Target, a fimbrial outer membrane usher protein from Escherichia (possibly a single domain): MLKKNISSVVPTQGALVRANFDTRIGVRALITVTQGGKPVPFGSLVRENSTGITSMVGDDGQVYLSGAPLSGELLVQWGDGANSRCIAHYVLPKQSLQQAVTVISAVCTHPGS

Starting binder, a 122-residue nanobody: QVQLQESGGGLVQAGGSLRLSCAASGNISSINAMGWYRQAPGKEREFVAGINDVGRALYADSVKGRFTISRDNAKNTVYLQMNSLKPEDTAVYYCAVQLIDERDRGWFTRYWGQGTQVTVSS

Predicted structure:
């Protein structure tokens, strides 16, 4: 009839985080991010817009995300000005939910004016 | 607004160690990321190491295995432990902190320190 999702939880005052809410949703993804055919700069700051998950750009434009949604928007920034920012949209295959890490590419474009 | 004070630089022999510190003060509510950059004479400023608010660190290839970044959120302080130093590590080291500015549509605002000199003699 009705399925119950009962799990072991840490006993806390009214806020059994694991039993009541699991707000962490996501997969592990390695996303190669490019702008104009070139990798975004090493050390750039990254924020996934919907979750607030942060990361940093490694070698060859690579961004590792853990706990990411299946699709999202990456705000990539290496400076303060508009020419030092870009936004990359990404979509992960549904199979990513069953994989240790999913590897994809995304194109990063200026946020506009 | 936000002031950054680096310390711990100096002169050291190749193979030696230094520990850099950078304390953030002023009108800070939450620091999302902290990091270290360096600039050698005649070169562009380059990323060395960064650490986010949950402790995930990133290192430039040239320093991996030799440098360790850490942060103390209670003190708003970031550290860089530099081991096995090489003459190529000679530079002015700048600390940076990043805060999300809600008025800037969720982009980071970055604040820089004044820099501390690290000189590695051969």
């Amino acid at each position: 009839m009705l399925k119950k999702n009962i799990s072991s939880v840490v006993p806390t005052q009214g806020a059994l985080v694991r039993a009541n809410f699991d707000t962490r949703i996501g997969v592990r993804a390695l996303i190669t991010v490019t702008q104009g055919g070139k990798p975004v700069p090493f050390g750039s700051l990254v924020r996934e817009n919907s979750t607030g998950i942060t990361s940093m750009v490694g070698d060859d434009g690579q961004v590792y995300l853990s706990g990411a949604p299946l699709s999202g928007e990456l705000l990539v920034q290496w400076g303060d000005g508009a020419n030092s920012r870009c936004i990359a949209h990404y979509v992960l295959p549904k199979q990513s939910l069953q994989q240790a890490v999913t590897v994809i590419s995304a194109v990063c474009t200026h946020p506009g004016s | 607004q936000v002031q950054l004070q680096e310390s711990g630089g100096g002169l050291v022999q190749a193979g030696g160690s230094l520990r850099l510190s950078c304390a953030a003060s002023g009108n800070i509510s939450s620091i999302n990321a902290m990091g270290w950059y360096r600039q050698a004479p005649g070169k562009e400023r380059e990323f060395v190491a960064g650490i986010n608010d949950v402790g995930r660190a990133l290192y430039a290839d040239s320093v991996k295995g030799r440098f360790t970044i850490s942060r103390d959120n209670a003190k708003n302080t970031v550290y860089l432990q530099m081991n096995s130093l090489k003459p190529e590590d000679t530079a002015v080291y700048y600390c940076a902190v990043q805060l999300i500015d809600e008025r800037d549509r969720g982009w980071f605002t970055r604040y820089w320190g004044q820099g501390t000199q690290v000189t590695v003699s051969s």

The site is mostly strand surface: target G43, L45 to R47, G52, T54 to D59, Y64, L75 to Q77 and R85 to I87, plus loop residues F42 and P111. The nanobody's CDR2 starts against target T54, M56, G58 and Y64, its framework against F42 and G43, and its CDR3 over L45, R47 and the strands carrying Q77 and R85. Numbering is sequential along each chain and follows no antibody scheme.

All structures and outcomes here are model predictions, and none is an experimental measurement. Each candidate is compared with the parent sequence, meaning the best design so far.

The first candidate carries V54D in CDR2, where the valine has no stable contact with the target. The mutation is predicted to be beneficial and enters the parent sequence. The aspartate makes no stable contact either, so the interface does not explain the gain.

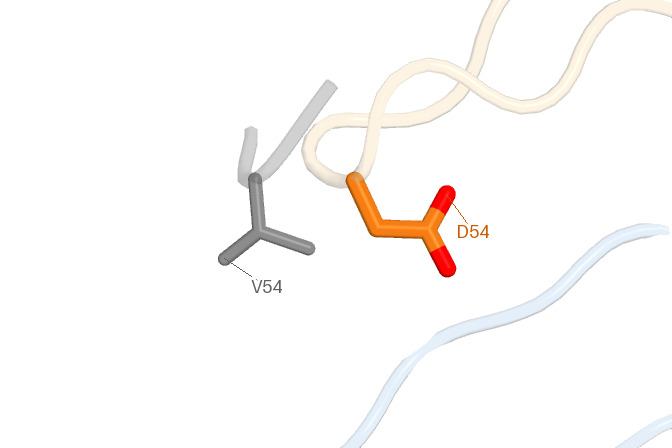
V54D, with no target residue near enough to draw; close-ups show the old side chain in gray, the new in orange and target residues in blue. These views use one predicted model apiece and draw its polar contacts as dashes; the description keeps to bonds found in a majority of the models.

F108N replaces a CDR3 ring that lies against target L45, V46, R47 and T54, while its backbone hydrogen-bonds to Q77. The prediction is deleterious, and the mutation is dropped. The pose shifts, and asparagine retains only L45 and the backbone bond. A short polar side chain probably covers this patch poorly.

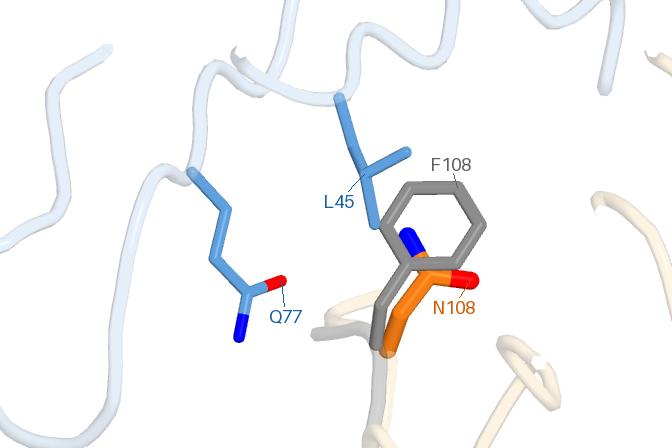
F108N beside target L45 and Q77, with the old binder overlaid on the new pose.

In CDR2, L58S changes a leucine resting on target F42, M56 and G58. This is predicted to be strongly deleterious, so leucine stays. The variant cannot be placed on the target with confidence. Serine is likely too small and polar to replace leucine's hydrophobic contact.

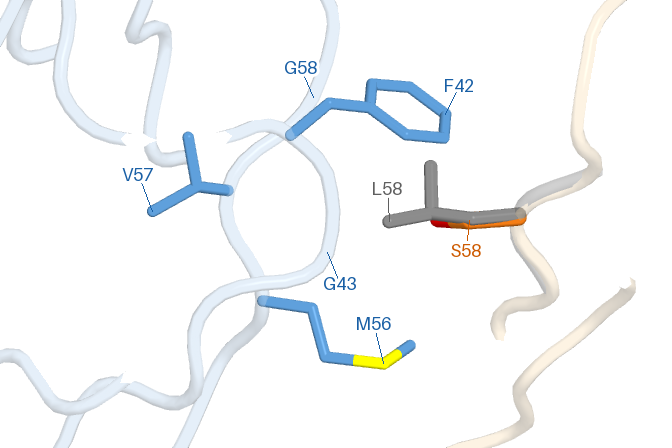
L58S overlaid on the earlier pose, near target F42, M56 and G58.

The next candidate combines A33V in CDR1 with N52G, R56Q and L58H in CDR2. Binder A33 grazes target L45, N52 hydrogen-bonds to T54, R56 leans on Y64, and L58 covers F42, M56 and G58. Together the mutations are predicted to be deleterious and are discarded. Valine meets L45, and binder R110 gains a salt bridge to target D80, but glycine loses T54, glutamine hardly reaches Y64 and histidine keeps only M56. The thinner CDR2 interface may outweigh the gains.

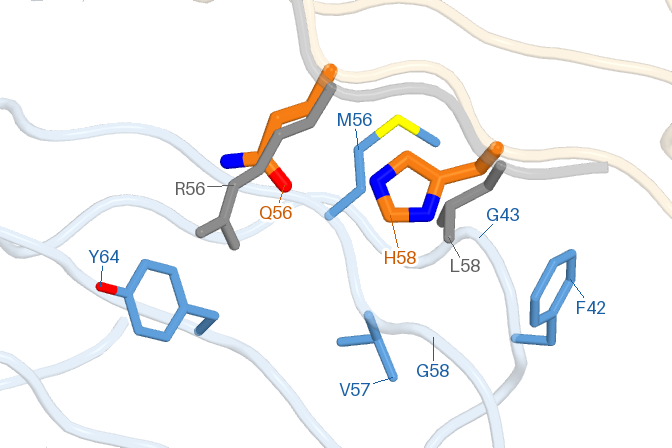
L58H and R56Q among target F42, M56, G58 and Y64.

Y59G removes a CDR2 ring that only brushes target F42. It is predicted to be neutral and is not kept. Glycine is just as peripheral, suggesting that the ring contributes little to the interface.

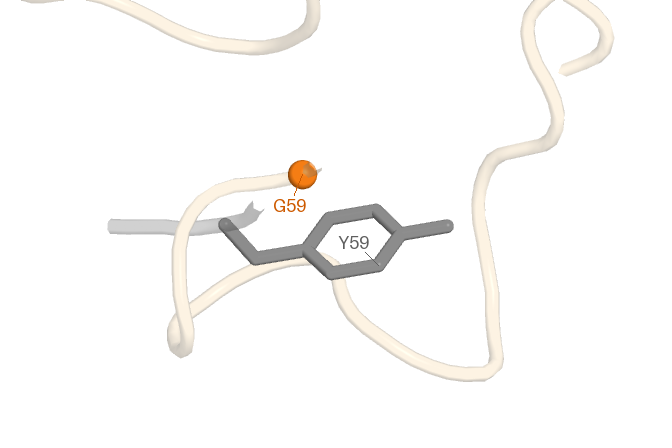
Y59G, with no target residue near enough to draw.

Q98Y and R110S both fall in CDR3, where the glutamine contacts target L45 and the arginine skims W78, G79 and D80. The pair is predicted to be beneficial, and both are carried forward. Tyrosine stays against L45, while serine hydrogen-bonds to D80. That bond may help, but the two effects cannot be separated.

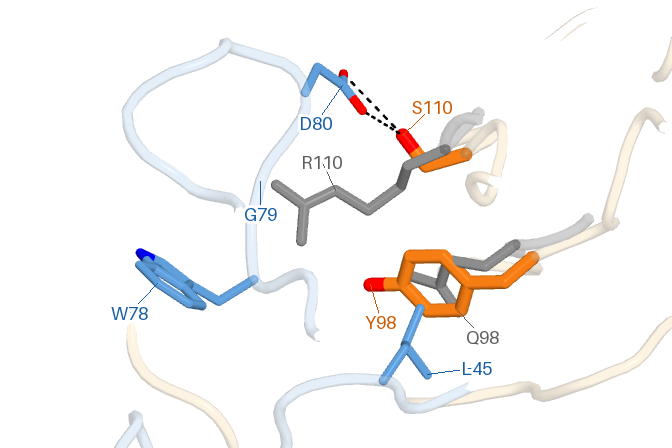
R110S and Q98Y with target L45, W78, G79 and D80.

L99I alters a CDR3 leucine with no lasting target contact. With a neutral prediction, the parent sequence stands. Isoleucine also stays clear of the target, as expected for a conservative swap outside the interface.

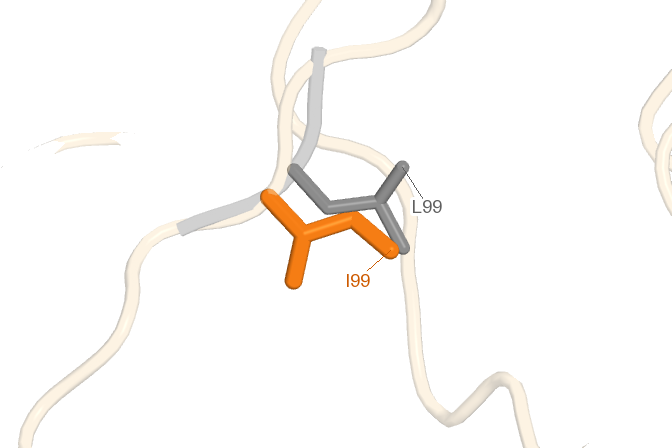
L99I, with no target residue near enough to draw.

A33I enlarges the CDR1 alanine at the edge of target L45. The change is predicted to be beneficial and is adopted. Isoleucine reaches both L45 and M56, probably filling hydrophobic space that alanine leaves open. The gain comes despite binder N52 losing one hydrogen bond to T54.

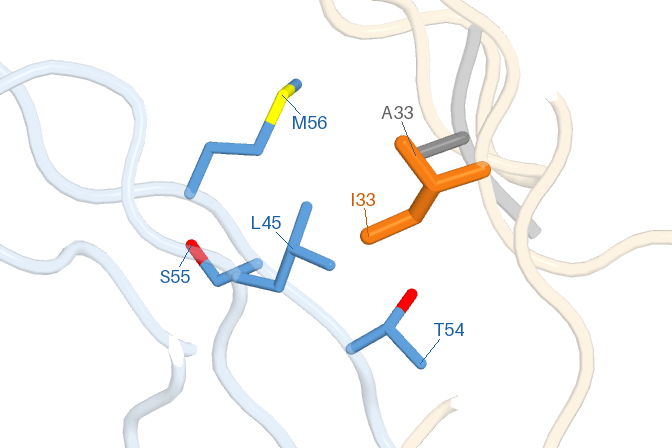
A33I facing target L45, T54, S55 and M56.

Another candidate carries I33E, N52S, Y98G and D104E. In the parent sequence, I33 spans target L45 and M56, N52 bonds to the T54 backbone, Y98 sits on L45, and D104 forms a salt bridge with R85. A strongly deleterious prediction rules the set out. The salt bridge survives and E33 hydrogen-bonds to T54, but E33 loses M56, while S52 and G98 make only faint contact. The bond from binder S110 to target D80 also goes. Reduced hydrophobic cover and a charge beside L45 are plausible causes.

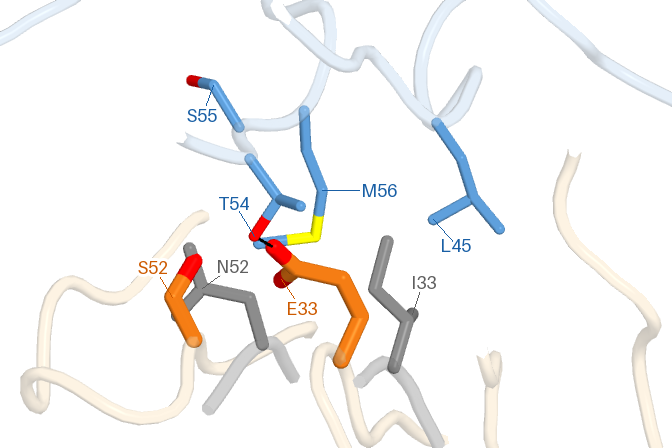
I33E and N52S near target L45, T54, S55 and M56.

I51V, N52Y, G106K and F108L span CDR2 and CDR3. Binder I51 grazes target M56, N52 bonds to the T54 backbone, G106 lies just within reach of R47 and L75, and F108 covers L45 to R47, T54 and Q77. The combination is predicted to be strongly deleterious and is set aside. Tyrosine trades T54 for S55 and M56, and lysine meets L75 and bonds to R47 through its backbone. Leucine keeps only L45 and the Q77 backbone bond, and binder R56 leaves Y64. Lost coverage at 108, or a positive charge near target R47, could be responsible.

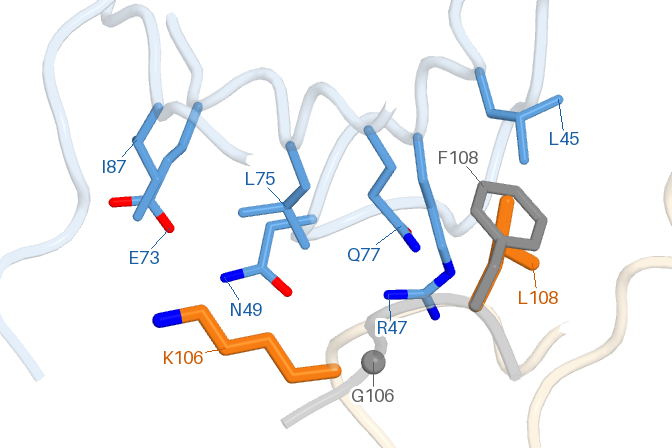
F108L and G106K with target L45, R47, L75 and Q77.

N52L changes the CDR2 asparagine that hydrogen-bonds to the backbone of target T54. The predicted effect is neutral, and asparagine remains. Leucine lies along T54, S55 and M56, while binder R56 leaves Y64 and takes over the backbone bond. These exchanges appear to cancel.

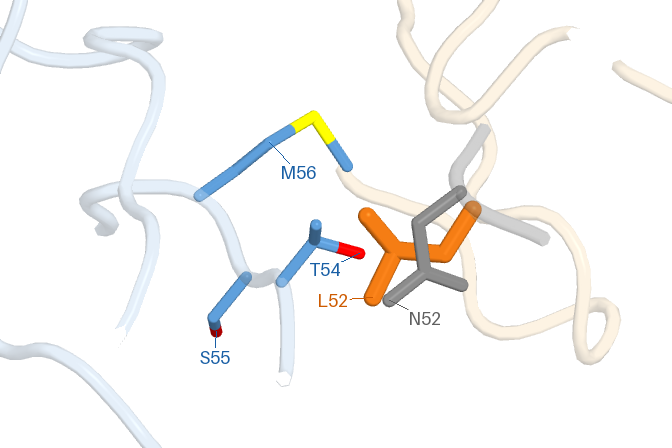
N52L along target T54, S55 and M56.

G50R, R56D, L58W and Y59D all lie in CDR2. Binder G50 and Y59 lightly touch target M56 and F42 respectively, R56 rests on Y64, and L58 on F42, M56 and G58. Overall the candidate is predicted to be neutral and is not retained. In a shifted pose, R50 bonds to the G43 backbone and contacts L45 and M56, D56 pairs with target R24, and W58 meets S55 and M56. Binder D61 also moves away from the like charge of target D59. The new arrangement seems to compensate for the contacts it gives up.

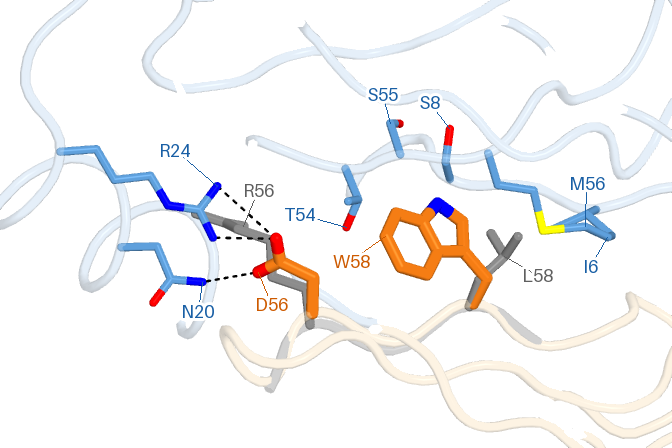
L58W and R56D near target R24, S55 and M56, with the old binder overlaid on the new pose.

I51M, Y59A, R105G and F108V come next. Binder I51, Y59 and R105 only skim target M56, F42 and L75 respectively, whereas F108 contacts L45 to R47, T54 and Q77. The prediction is strongly deleterious, leaving the parent sequence unchanged. The first three positions remain marginal, and valine keeps only Q77. Its short reach is the likeliest cause, though it is not tested alone.

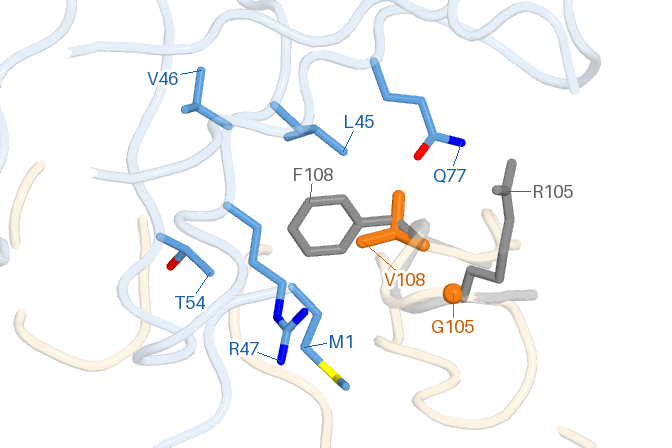
F108V and R105G with target L45, V46, R47, T54 and Q77.

Y98D, L99I, R105M and F108M are all in CDR3. Binder Y98 touches target L45, L99 has no stable partner, R105 grazes L75, and F108 covers the patch from L45 to Q77. This set is predicted to be beneficial, and all four join the parent sequence. D98 still meets L45, I99 and M105 remain peripheral, and M108 keeps L45, T54 and the Q77 backbone bond. Binder N32 and N52 gain contact with T54, while S110 loses its bond to D80. Methionine's flexible reach may suit the patch, and removing R105 may ease repulsion near target R47, but neither effect is isolated.

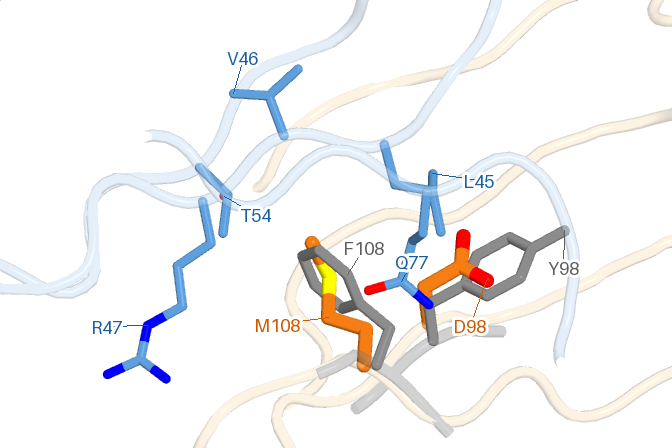
F108M and Y98D with target L45, R47, T54 and Q77.

G106Y adds a ring to the CDR3 glycine whose backbone now hydrogen-bonds to target R47. It is predicted to be strongly deleterious, so glycine stays. Tyrosine keeps that bond, contacts N49, L75 and I87, and hydrogen-bonds to E73. However, binder D104 loses its salt bridge to R85, and N52 loses part of its hold on T54. The loop may need glycine's small size or backbone freedom, which would also fit the candidate containing G106K.

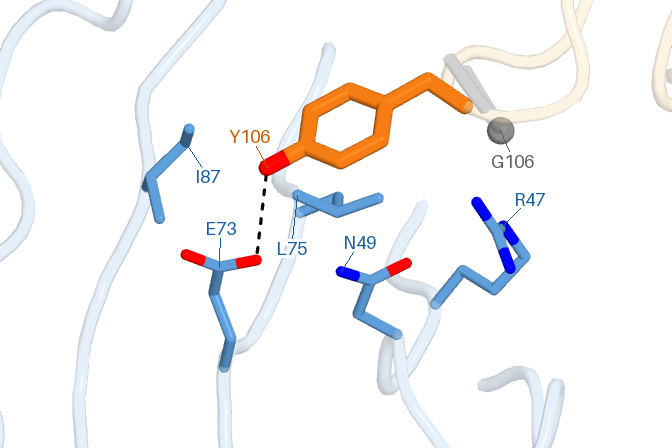
G106Y among target R47, N49, E73, L75 and I87.

I33T, I100K, M105E and S110Y involve CDR1 and CDR3. Binder I33 contacts target L45, T54 and M56, I100 rests on R47 and T54, M105 brushes R47 and L75, and S110 brushes L45. Predicted to be strongly deleterious, the group is dropped. Threonine loses T54, glutamate has no stable contact, and tyrosine meets L45. Lysine puts a positive charge beside target R47, and the salt bridge from binder D104 to R85 disappears. Repulsion and the lost bridge probably both contribute.

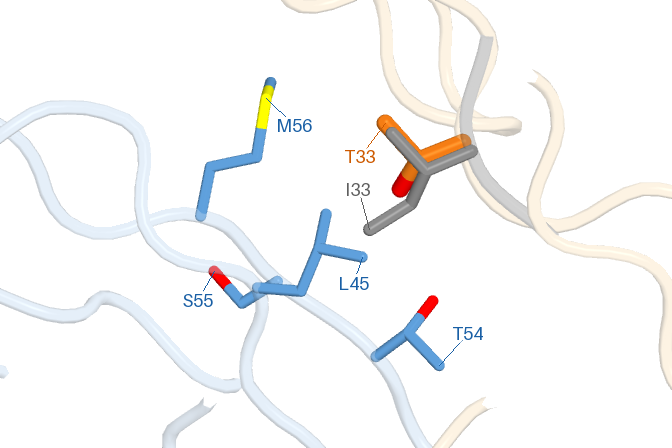
I33T near target L45, T54, S55 and M56.

I51Y and L58Y change two CDR2 residues, the isoleucine grazing target M56 and the leucine seated on F42, M56 and G58. The pair is predicted to be deleterious and is not kept. Y51 stays marginal, while Y58 keeps M56 and hydrogen-bonds to S55 but loses F42 and G58. A new salt bridge from binder D53 to target R24 apparently does not make up for that.

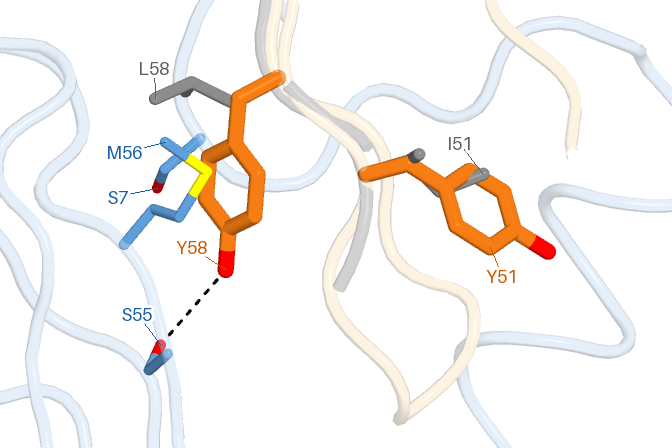
L58Y and I51Y near target S7, S55 and M56, with the old binder overlaid on the new pose.

The best design carries A33I, V54D, Q98D, L99I, R105M, F108M and R110S. It is predicted to be far better than the starting nanobody, with a confidently modelled interface.

Final sequence: QVQLQESGGGLVQAGGSLRLSCAASGNISSINIMGWYRQAPGKEREFVAGINDDGRALYADSVKGRFTISRDNAKNTVYLQMNSLKPEDTAVYYCAVDIIDERDMGWMTSYWGQGTQVTVSS

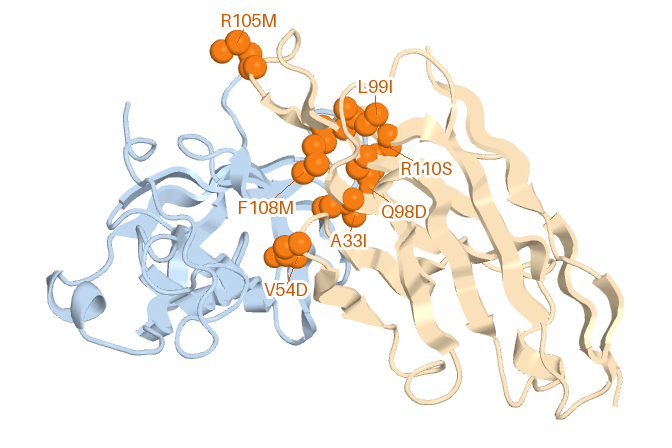
The final complex, with the target in pale blue, the binder in pale orange and the side chains that differ from the start as orange spheres.

The predictions favor hydrophobic cover of target L45, M56 and F42: isoleucine at binder position 33, leucine at 58, and methionine or phenylalanine at 108, whose backbone bonds to Q77. They also favor keeping glycine at 106, uncharged I100 against target R47, and an acidic residue at 104 paired with R85. Binder W107, spread over target L75 to Q77, R85, I87 and P111, and F47, on F42 and G43, are prominent in the interface but never varied. Position 52 accepts asparagine or leucine against target T54, and positions 59 and 99 tolerate the single changes tried. The predictions argue against small polar residues at 58 or 108, bulk at 106, and probably positive charge beside target R47. Added contacts are a poor guide when they displace those the binder already makes.